Antibody Fv variants against a bacterial HEAT repeat domain-containing protein

The target is a HEAT repeat domain-containing protein from Bacteria, possibly a single domain of it: MQIFQSEAELLQALDKHDALVRRCVDGTIGFWEFCEEYADFYAFHALDGHESDEEERALLEKHDSRIEPHRVISYEILGKVCSDEDARRKIYREAGRFGSARAVELLSRVDFGP

The starting Fv, numbered sequentially along each chain: VH: QVQLQESGPGLVKPSETLSLTCTVSGGSRVDRLRIWGWIRQPPGKGLEWIGSILLSGSTNYNPSLKSRVTISVDTSKNQFSLKMNSMTAADTAVYYCARLLQEVDFSGKPGVLRFFDYWGQGTLVTVSS VL: QSALTQPPSVSGAPGQRVAISCTGSSANTGGYLFVHWYQQLPRTAPKLLIYGNNKRPSGVPDRFSGSQSGTSASLVITGLQPEDEADYFCQSTDNVGDDLVFGTGTKVTVL

This is the structural model for those sequences.
Amino acid sequence: MQIFQSEAELLQALDKHDALVRRCVDGTIGFWEFCEEYADFYAFHALDGHESDEEERALLEKHDSRIEPHRVISYEILGKVCSDEDARRKIYREAGRFGSARAVELLSRVDFGP
Amino acid sequence: QVQLQESGPGLVKPSETLSLTCTVSGGSRVDRLRIWGWIRQPPGKGLEWIGSILLSGSTNYNPSLKSRVTISVDTSKNQFSLKMNSMTAADTAVYYCARLLQEVDFSGKPGVLRFFDYWGQGTLVTVSS
Amino acid sequence: QSALTQPPSVSGAPGQRVAISCTGSSANTGGYLFVHWYQQLPRTAPKLLIYGNNKRPSGVPDRFSGSQSGTSASLVITGLQPEDEADYFCQSTDNVGDDLVFGTGTKVTVL
């Protein structure tokens, strides 16, 4: 199966989501608005290739350096963020969860390369 | 399509170490792009998650089993493996490998979905003298 | 580790509706669950039936449906058929930690 109809569609999606990250980091949009728009881009578009045929997997591999930052965001940031209320609770902090302020800080450190 | 196949000994002596391998075929790779897990089921009983491995090599283990479990990946062979020390009769079970998907939902309170979308056929491991 | 409690068995005649509950502790779930369901036919591996409380993978008949409220989730089978006789397991993630938890399992019997 192919999620993207062309290389241009993949690149457009990457450009859009790269831009959403920058807008969140620079404060143009808040973190929760960012989550609504960005969603879980990596998972929702199956960028790990689990829904992809051989042709699309080769395309994803070709653009791995553009995709890898979004894997980090999905697994290391979005998969660990909780509500700001829950982030104040000890049981969440001990489990490694964090709220929006820490999440934005981590987003600012994601390496998008060249 | 993705195919998962467990392999290893069907009989293990008490106190010995179980070693199982899951071979992935049919268009998926065992690498940083996927998450894999092990689950077991004693005969006539329920399912127990053993642990998972992220493609980076990071692992997450069931706390009740953590002290005696190691999961590893060999991307050159499209395989990931389970090692479980100090086997006892209580460890007799069908052992499954499975593919784990992760998804975050923001439609309400933030929540993480982790579920097994594809399973191997399972292999029975009996612990007996 | 949290437990997810299911009734041990439910039964129904062909064509009837059955429901299977899956209940967690609010302290372990933060008052909210994402629950996934698996069907296990006799002597076979589990098969994903429902994920994210109510989403059906391709190929699962629409007579299977799921819902969630608070710390409880439900799998509903309408139009019960003889081939639905199986074990059904719910599964969730401890929303506080990374641990995966399966429910205790429910045997569905078609009368």

All structures and binding outcomes here come from computed predictions, not from measurements.

1. Q: What does VH V104F, in CDR-H3, do to the starting design? A: Predicted affinity decreases. VH Val104 lies against target Asp40 and Leu78 and makes a backbone hydrogen bond to Asp40. Phenylalanine keeps Leu78 and reaches target Ala39, Ser74 and Gly79, but loses Asp40. Other contacts rearrange, and the salt bridge from VH Arg29 to target Glu61 disappears. The ring may be too bulky for this site, so the starting design stays.

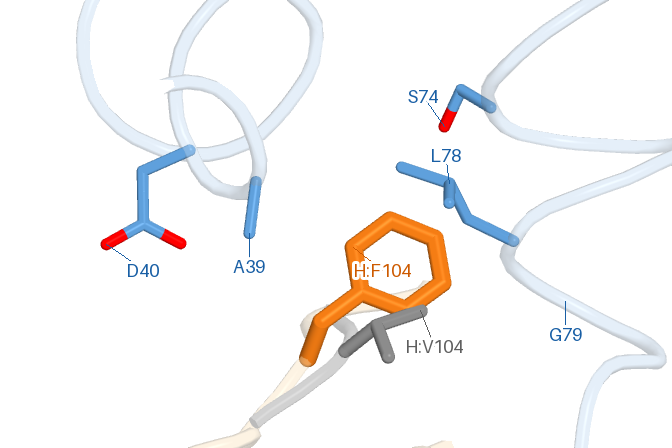
VH V104F beside target Ala39, Asp40, Ser74, Leu78 and Gly79, with the old side chain gray, the new one orange and target residues blue. The close-ups each come from a single predicted structure, whose polar contacts are dashed; the description keeps to bonds found in a majority of the models.

2. Q: How does VH G27S fare in CDR-H1? A: It is favored by the calculation. Glycine has no lasting contact with the target, and serine only grazes target Arg57. VH Arg34 gains contact with target His50, while VH Arg29 loses its salt bridge to target Glu61. These changes do not clearly explain the gain, though replacing a flexible glycine may steady the loop. The swap is carried forward.

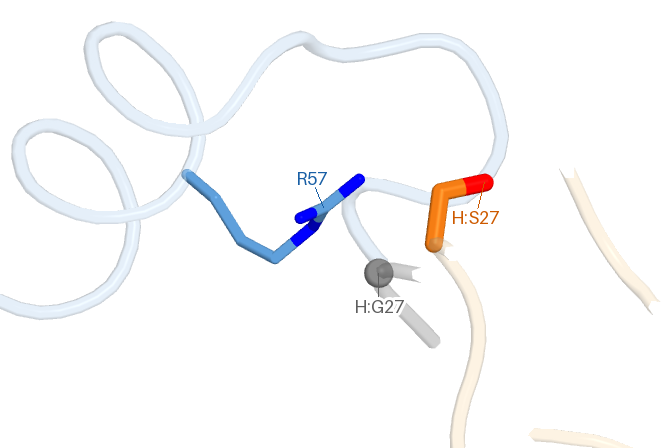
VH G27S near target Arg57.

3. Q: What happens with VH S58N + VL D98L? A: The pair comes out ahead in the prediction. VH position 58, in CDR-H2, makes no stable target contact with either side chain. In CDR-L3, VL Asp98 trades a salt bridge with target Arg97 for a leucine that brushes Gly79 and Arg97. VL Gly97 loses its backbone hydrogen bond to that arginine, and VH Phe106 gains target Ala39. The salt bridge seems dispensable, but the contacts leave the gain unexplained and neither swap can be credited alone. Both join the best design so far.

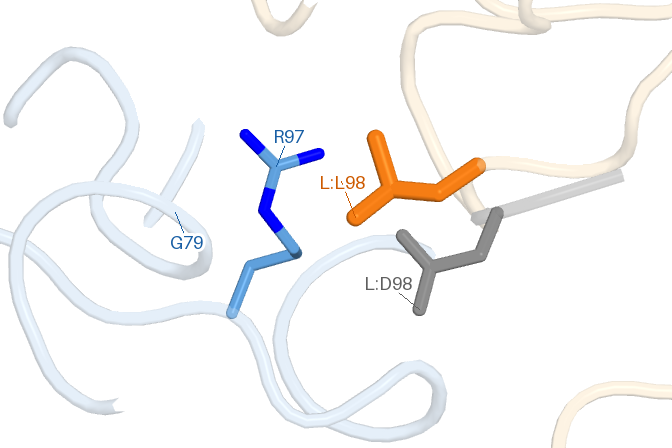
VL D98L with target Gly79 and Arg97.

4. Q: What is the effect of VH L33Y, in CDR-H1? A: This swap is expected to reduce affinity. VH Leu33 rests against target Arg71. Tyrosine keeps that contact and adds packing and a hydrogen bond with target Glu68, while VH Pro110 picks up target Ser83. The added contacts do not account for a decline, and they show that touching more of the target need not help. Leucine stays.

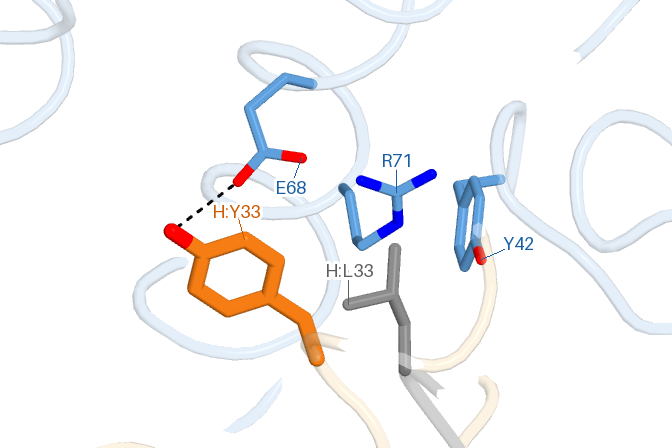
VH L33Y with target Tyr42, Glu68 and Arg71.

5. Q: How does CDR-H3 respond to VH G108K + K109R? A: The variant is disfavored by the calculation. VH position 108 has no persistent target contact before or after, and Arg109 preserves the salt bridge that Lys109 makes with target Asp86. VH Gln102 also gains a hydrogen bond to the backbone of target Ser74. No lost contact explains the result. The loop may need the flexibility of glycine or prefer the shape of lysine, but the pair cannot separate these possibilities. Neither swap is kept.

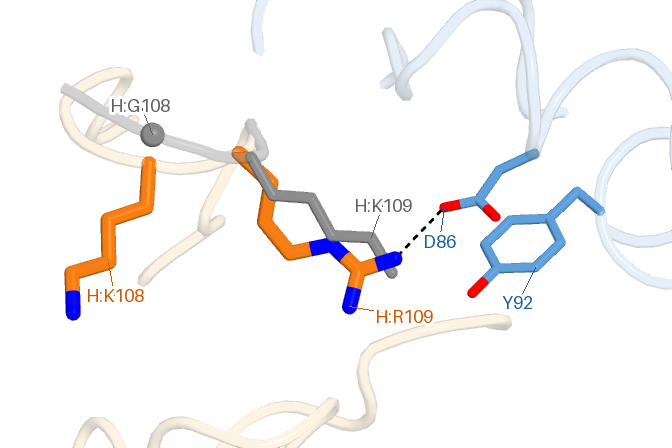
VH G108K + K109R with target Asp86 and Tyr92.

6. Q: What follows from VH R34G, in CDR-H1? A: Predicted affinity is about unchanged. VH Arg34 forms a salt bridge with target Asp48, hydrogen bonds to its backbone, and lies against both Asp48 and His50. Glycine gives all this up and only skims target Tyr75, while VH Val104 and Phe106 lose some packing. However, VH Arg32 now forms salt bridges with target Glu61 and Asp64 and a backbone hydrogen bond to Tyr42. One arginine may be compensating for the other on this acidic surface. The best design so far keeps Arg34.

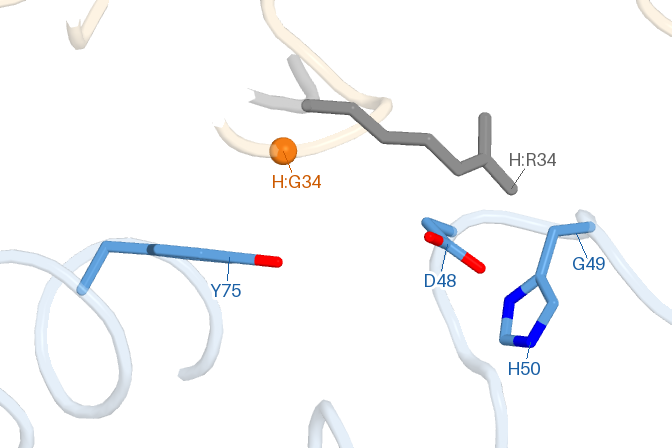
VH R34G with target Asp48, Gly49, His50 and Tyr75.

7. Q: And VH E103W, in CDR-H3? A: The calculation finds little to choose between them. Glutamate and tryptophan both lie against target Phe44, and VH Pro110 adds contacts with target Val81 and Ser83. Since an acid and a large aromatic do about equally well, this position appears tolerant. VH Glu103 remains.

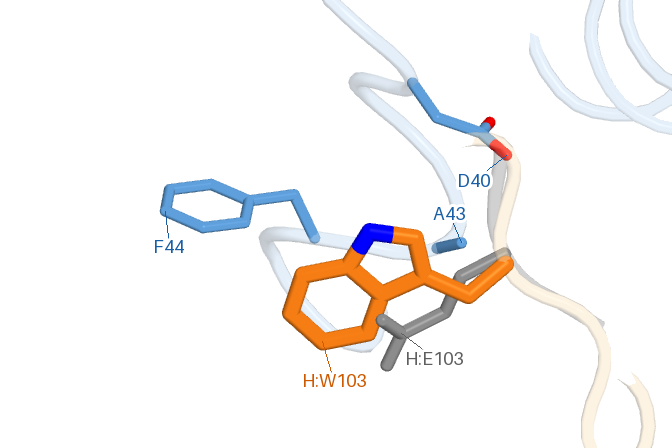
VH E103W with target Asp40, Ala43 and Phe44.

8. Q: What does VH L101P do in the same loop? A: Predicted affinity decreases sharply. VH Leu101 sits against target His50, but with proline the complex cannot be modelled with confidence, so no new contacts can be described. Proline restricts the backbone and lacks an amide hydrogen, which could distort CDR-H3. The swap is dropped.

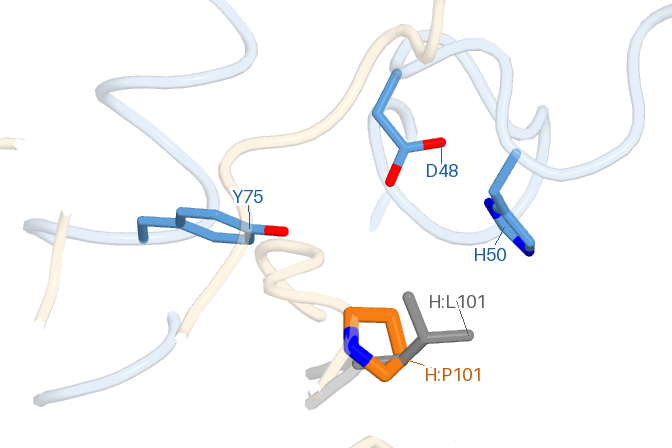
VH L101P, laid onto the earlier design's pose, with target Asp48, His50 and Tyr75.

9. Q: How does VH K109F compare with the best design so far? A: It comes out behind in the prediction. The salt bridge from VH Lys109 to target Asp86 is lost, and phenylalanine finds no lasting contact to replace it. A positive charge probably suits this spot, although the earlier variant containing Arg109 shows that keeping the bridge is no guarantee. Lysine is retained.

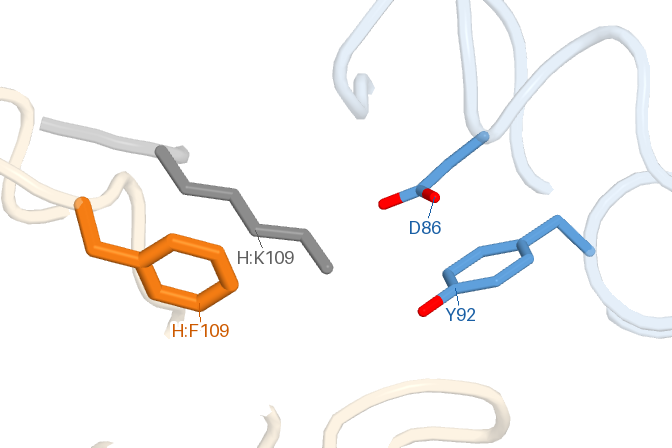
VH K109F with target Asp86 and Tyr92.

10. Q: What comes of combining VH L33P + V104F? A: The combination is strongly disfavored by the calculation. VH Pro33 still touches target Arg71. VH Phe104 contacts target Asp40, Ser74, Leu78 and Gly79, but lacks valine's backbone hydrogen bond to Asp40. The binder shifts on the target, with VH Leu101 leaving His50 and VH Phe106 leaving Ala39, although VH Pro110 reaches Ser83 and VL Asn95 hydrogen bonds to Tyr92. V104F alone was unfavorable in the starting design, so it probably contributes, while the proline's share is unknown. Both swaps are discarded.

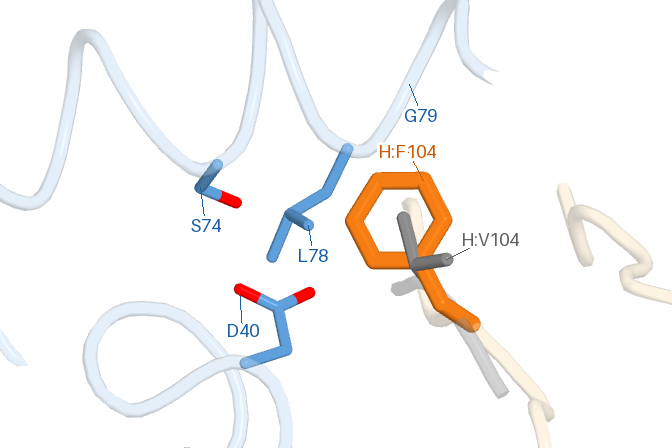
VH V104F with target Asp40, Ser74, Leu78 and Gly79.

11. Q: What about VH V104Y? A: A large reduction in affinity is expected. Tyrosine lies against target Asp40, Ser74, Leu78 and Gly79 and hydrogen bonds to the backbone of Ser74, but the backbone bond to Asp40 is gone. VH Phe106 loses target Ala39, and VH Leu33 gains target Asp48. As with phenylalanine, the ring seems too large to sit where valine does, and the new polar contact does not make up for it. Valine stays.

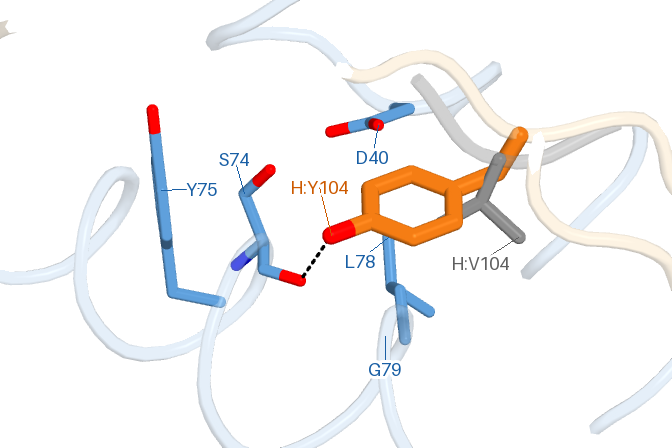
VH V104Y with target Asp40, Ser74, Tyr75, Leu78 and Gly79.

12. Q: What is the result of VH S56Y + VL G97N? A: Predicted affinity increases. In CDR-H2, VH Ser56 makes only slight contact with target Glu76. Tyrosine spreads along the target helix over Arg71, Val72, Tyr75 and Glu76, and hydrogen bonds to Glu68 and Arg71. VH Asn58, introduced earlier, now hydrogen bonds to target Glu76, and VH Pro110 reaches target Ser83. In CDR-L3, VL Asn97 only grazes target Ala95, as glycine did. Tyrosine's ring and hydroxyl suit this mixed nonpolar and charged surface and are a plausible source of the gain, though no variant isolates the swap. Both are carried forward.

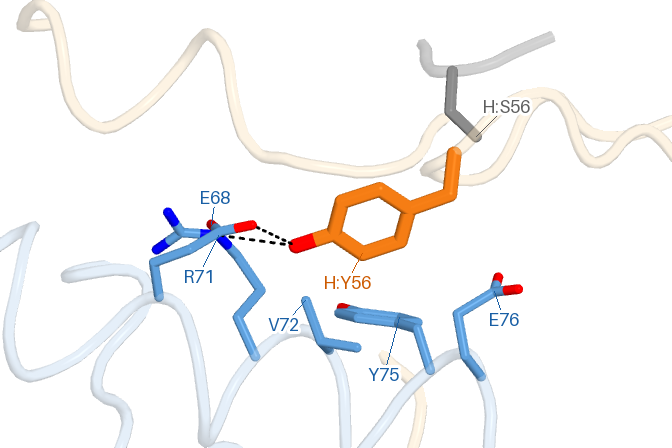
VH S56Y with target Glu68, Arg71, Val72, Tyr75 and Glu76.

13. Q: How does VH V104L fare on this background? A: It comes out far behind in the prediction. Leucine keeps valine's contacts with target Asp40 and Leu78, including the backbone hydrogen bond. The losses are in CDR-H2, where VH Tyr56 no longer packs against target Arg71 and Tyr75, and VH Asn58 loses its bond to Glu76. The Asp40 bond is therefore not enough. Taken with the aromatic swaps, this suggests a site fitted to valine's size and shape, where extra bulk disturbs contacts elsewhere. The swap is not kept.

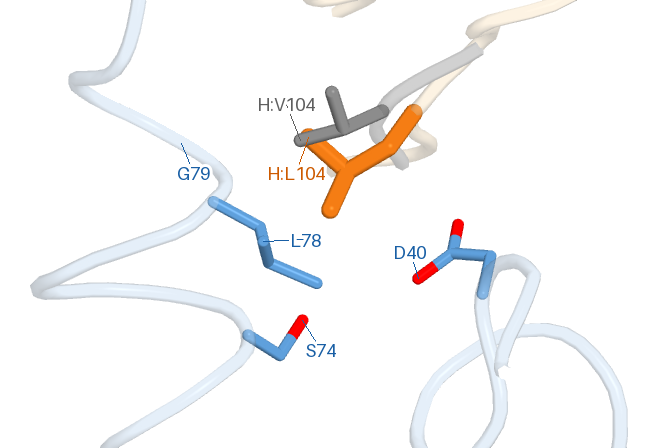
VH V104L with target Asp40, Ser74, Leu78 and Gly79.

14. Q: What happens with VH L55I + Q102I? A: The pair is expected to reduce affinity greatly. In CDR-H2, VH Leu55 lies against target Arg71 and Tyr75, whereas isoleucine holds no stable contact. In CDR-H3, VH position 102 moves from target Tyr75 to Phe44. VH Arg34 also loses its packing and backbone hydrogen bond with target Asp48, and VH Val104 its bond to Asp40. Both swaps branch the side chain close to the backbone and give up Tyr75, which may unsettle the interface, but their effects cannot be separated. Neither is kept.

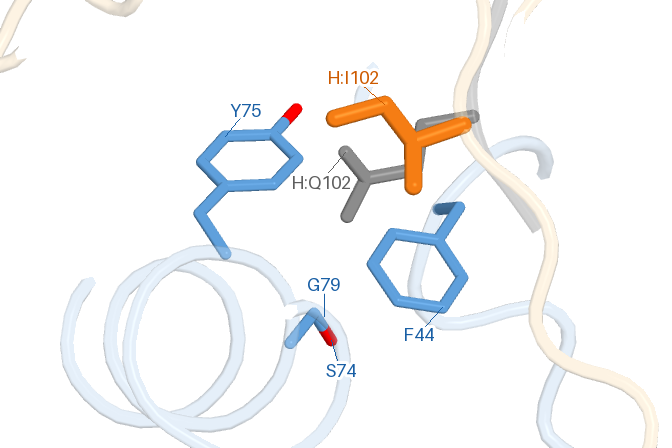
VH Q102I with target Phe44, Ser74, Tyr75 and Gly79.

The best design overall is variant 12, which carries VH G27S + S56Y + S58N and VL G97N + D98L. It comes out far ahead of the start in the prediction, with a confidently modelled interface: VH: QVQLQESGPGLVKPSETLSLTCTVSGSSRVDRLRIWGWIRQPPGKGLEWIGSILLYGNTNYNPSLKSRVTISVDTSKNQFSLKMNSMTAADTAVYYCARLLQEVDFSGKPGVLRFFDYWGQGTLVTVSS VL: QSALTQPPSVSGAPGQRVAISCTGSSANTGGYLFVHWYQQLPRTAPKLLIYGNNKRPSGVPDRFSGSQSGTSASLVITGLQPEDEADYFCQSTDNVNLDLVFGTGTKVTVL

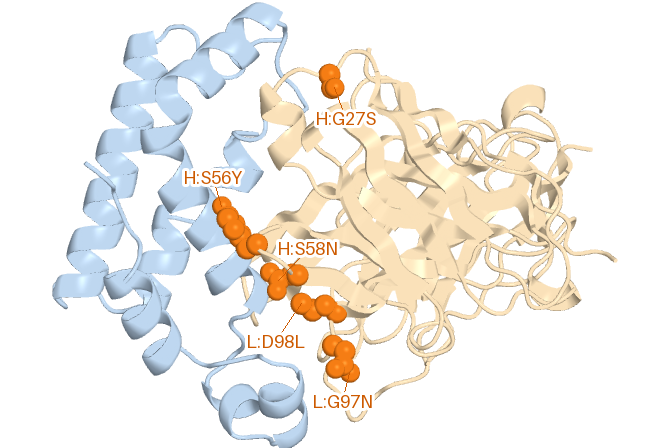
The final complex, with the target pale blue, the binder pale orange and side chains that differ from the start as orange spheres.

The predictions favor a binder that covers the target helix around Arg71 and Tyr75, using VH Leu33, Ile35, Leu55 and Gln102 for packing, tyrosine at VH 56 for both packing and hydrogen bonds, and asparagine at VH 58 to meet target Glu76. In CDR-H3, they favor a compact valine at VH 104 against target Asp40 and Leu78, leucine at VH 101 against His50, and lysine at VH 109 opposite Asp86.

The modelled interface also uses nonpolar side chains at VH Phe106, Pro110 and Val112 to cover the target patch around Trp32 and Leu78 to Cys82, and at VL Val96 to meet Ile91 and Tyr92, though no variant tests these positions. Target Arg97 does not appear to need an acidic partner, and VH 34 and 103 tolerate the swaps tried.

The calculation disfavors larger side chains at VH 104, proline at VH 101, tyrosine at VH 33 and phenylalanine at VH 109, along with the pairs VH G108K + K109R, L33P + V104F and L55I + Q102I. Added contacts are best judged by whether the rest of the predicted interface stays in place, and even then they do not assure a gain.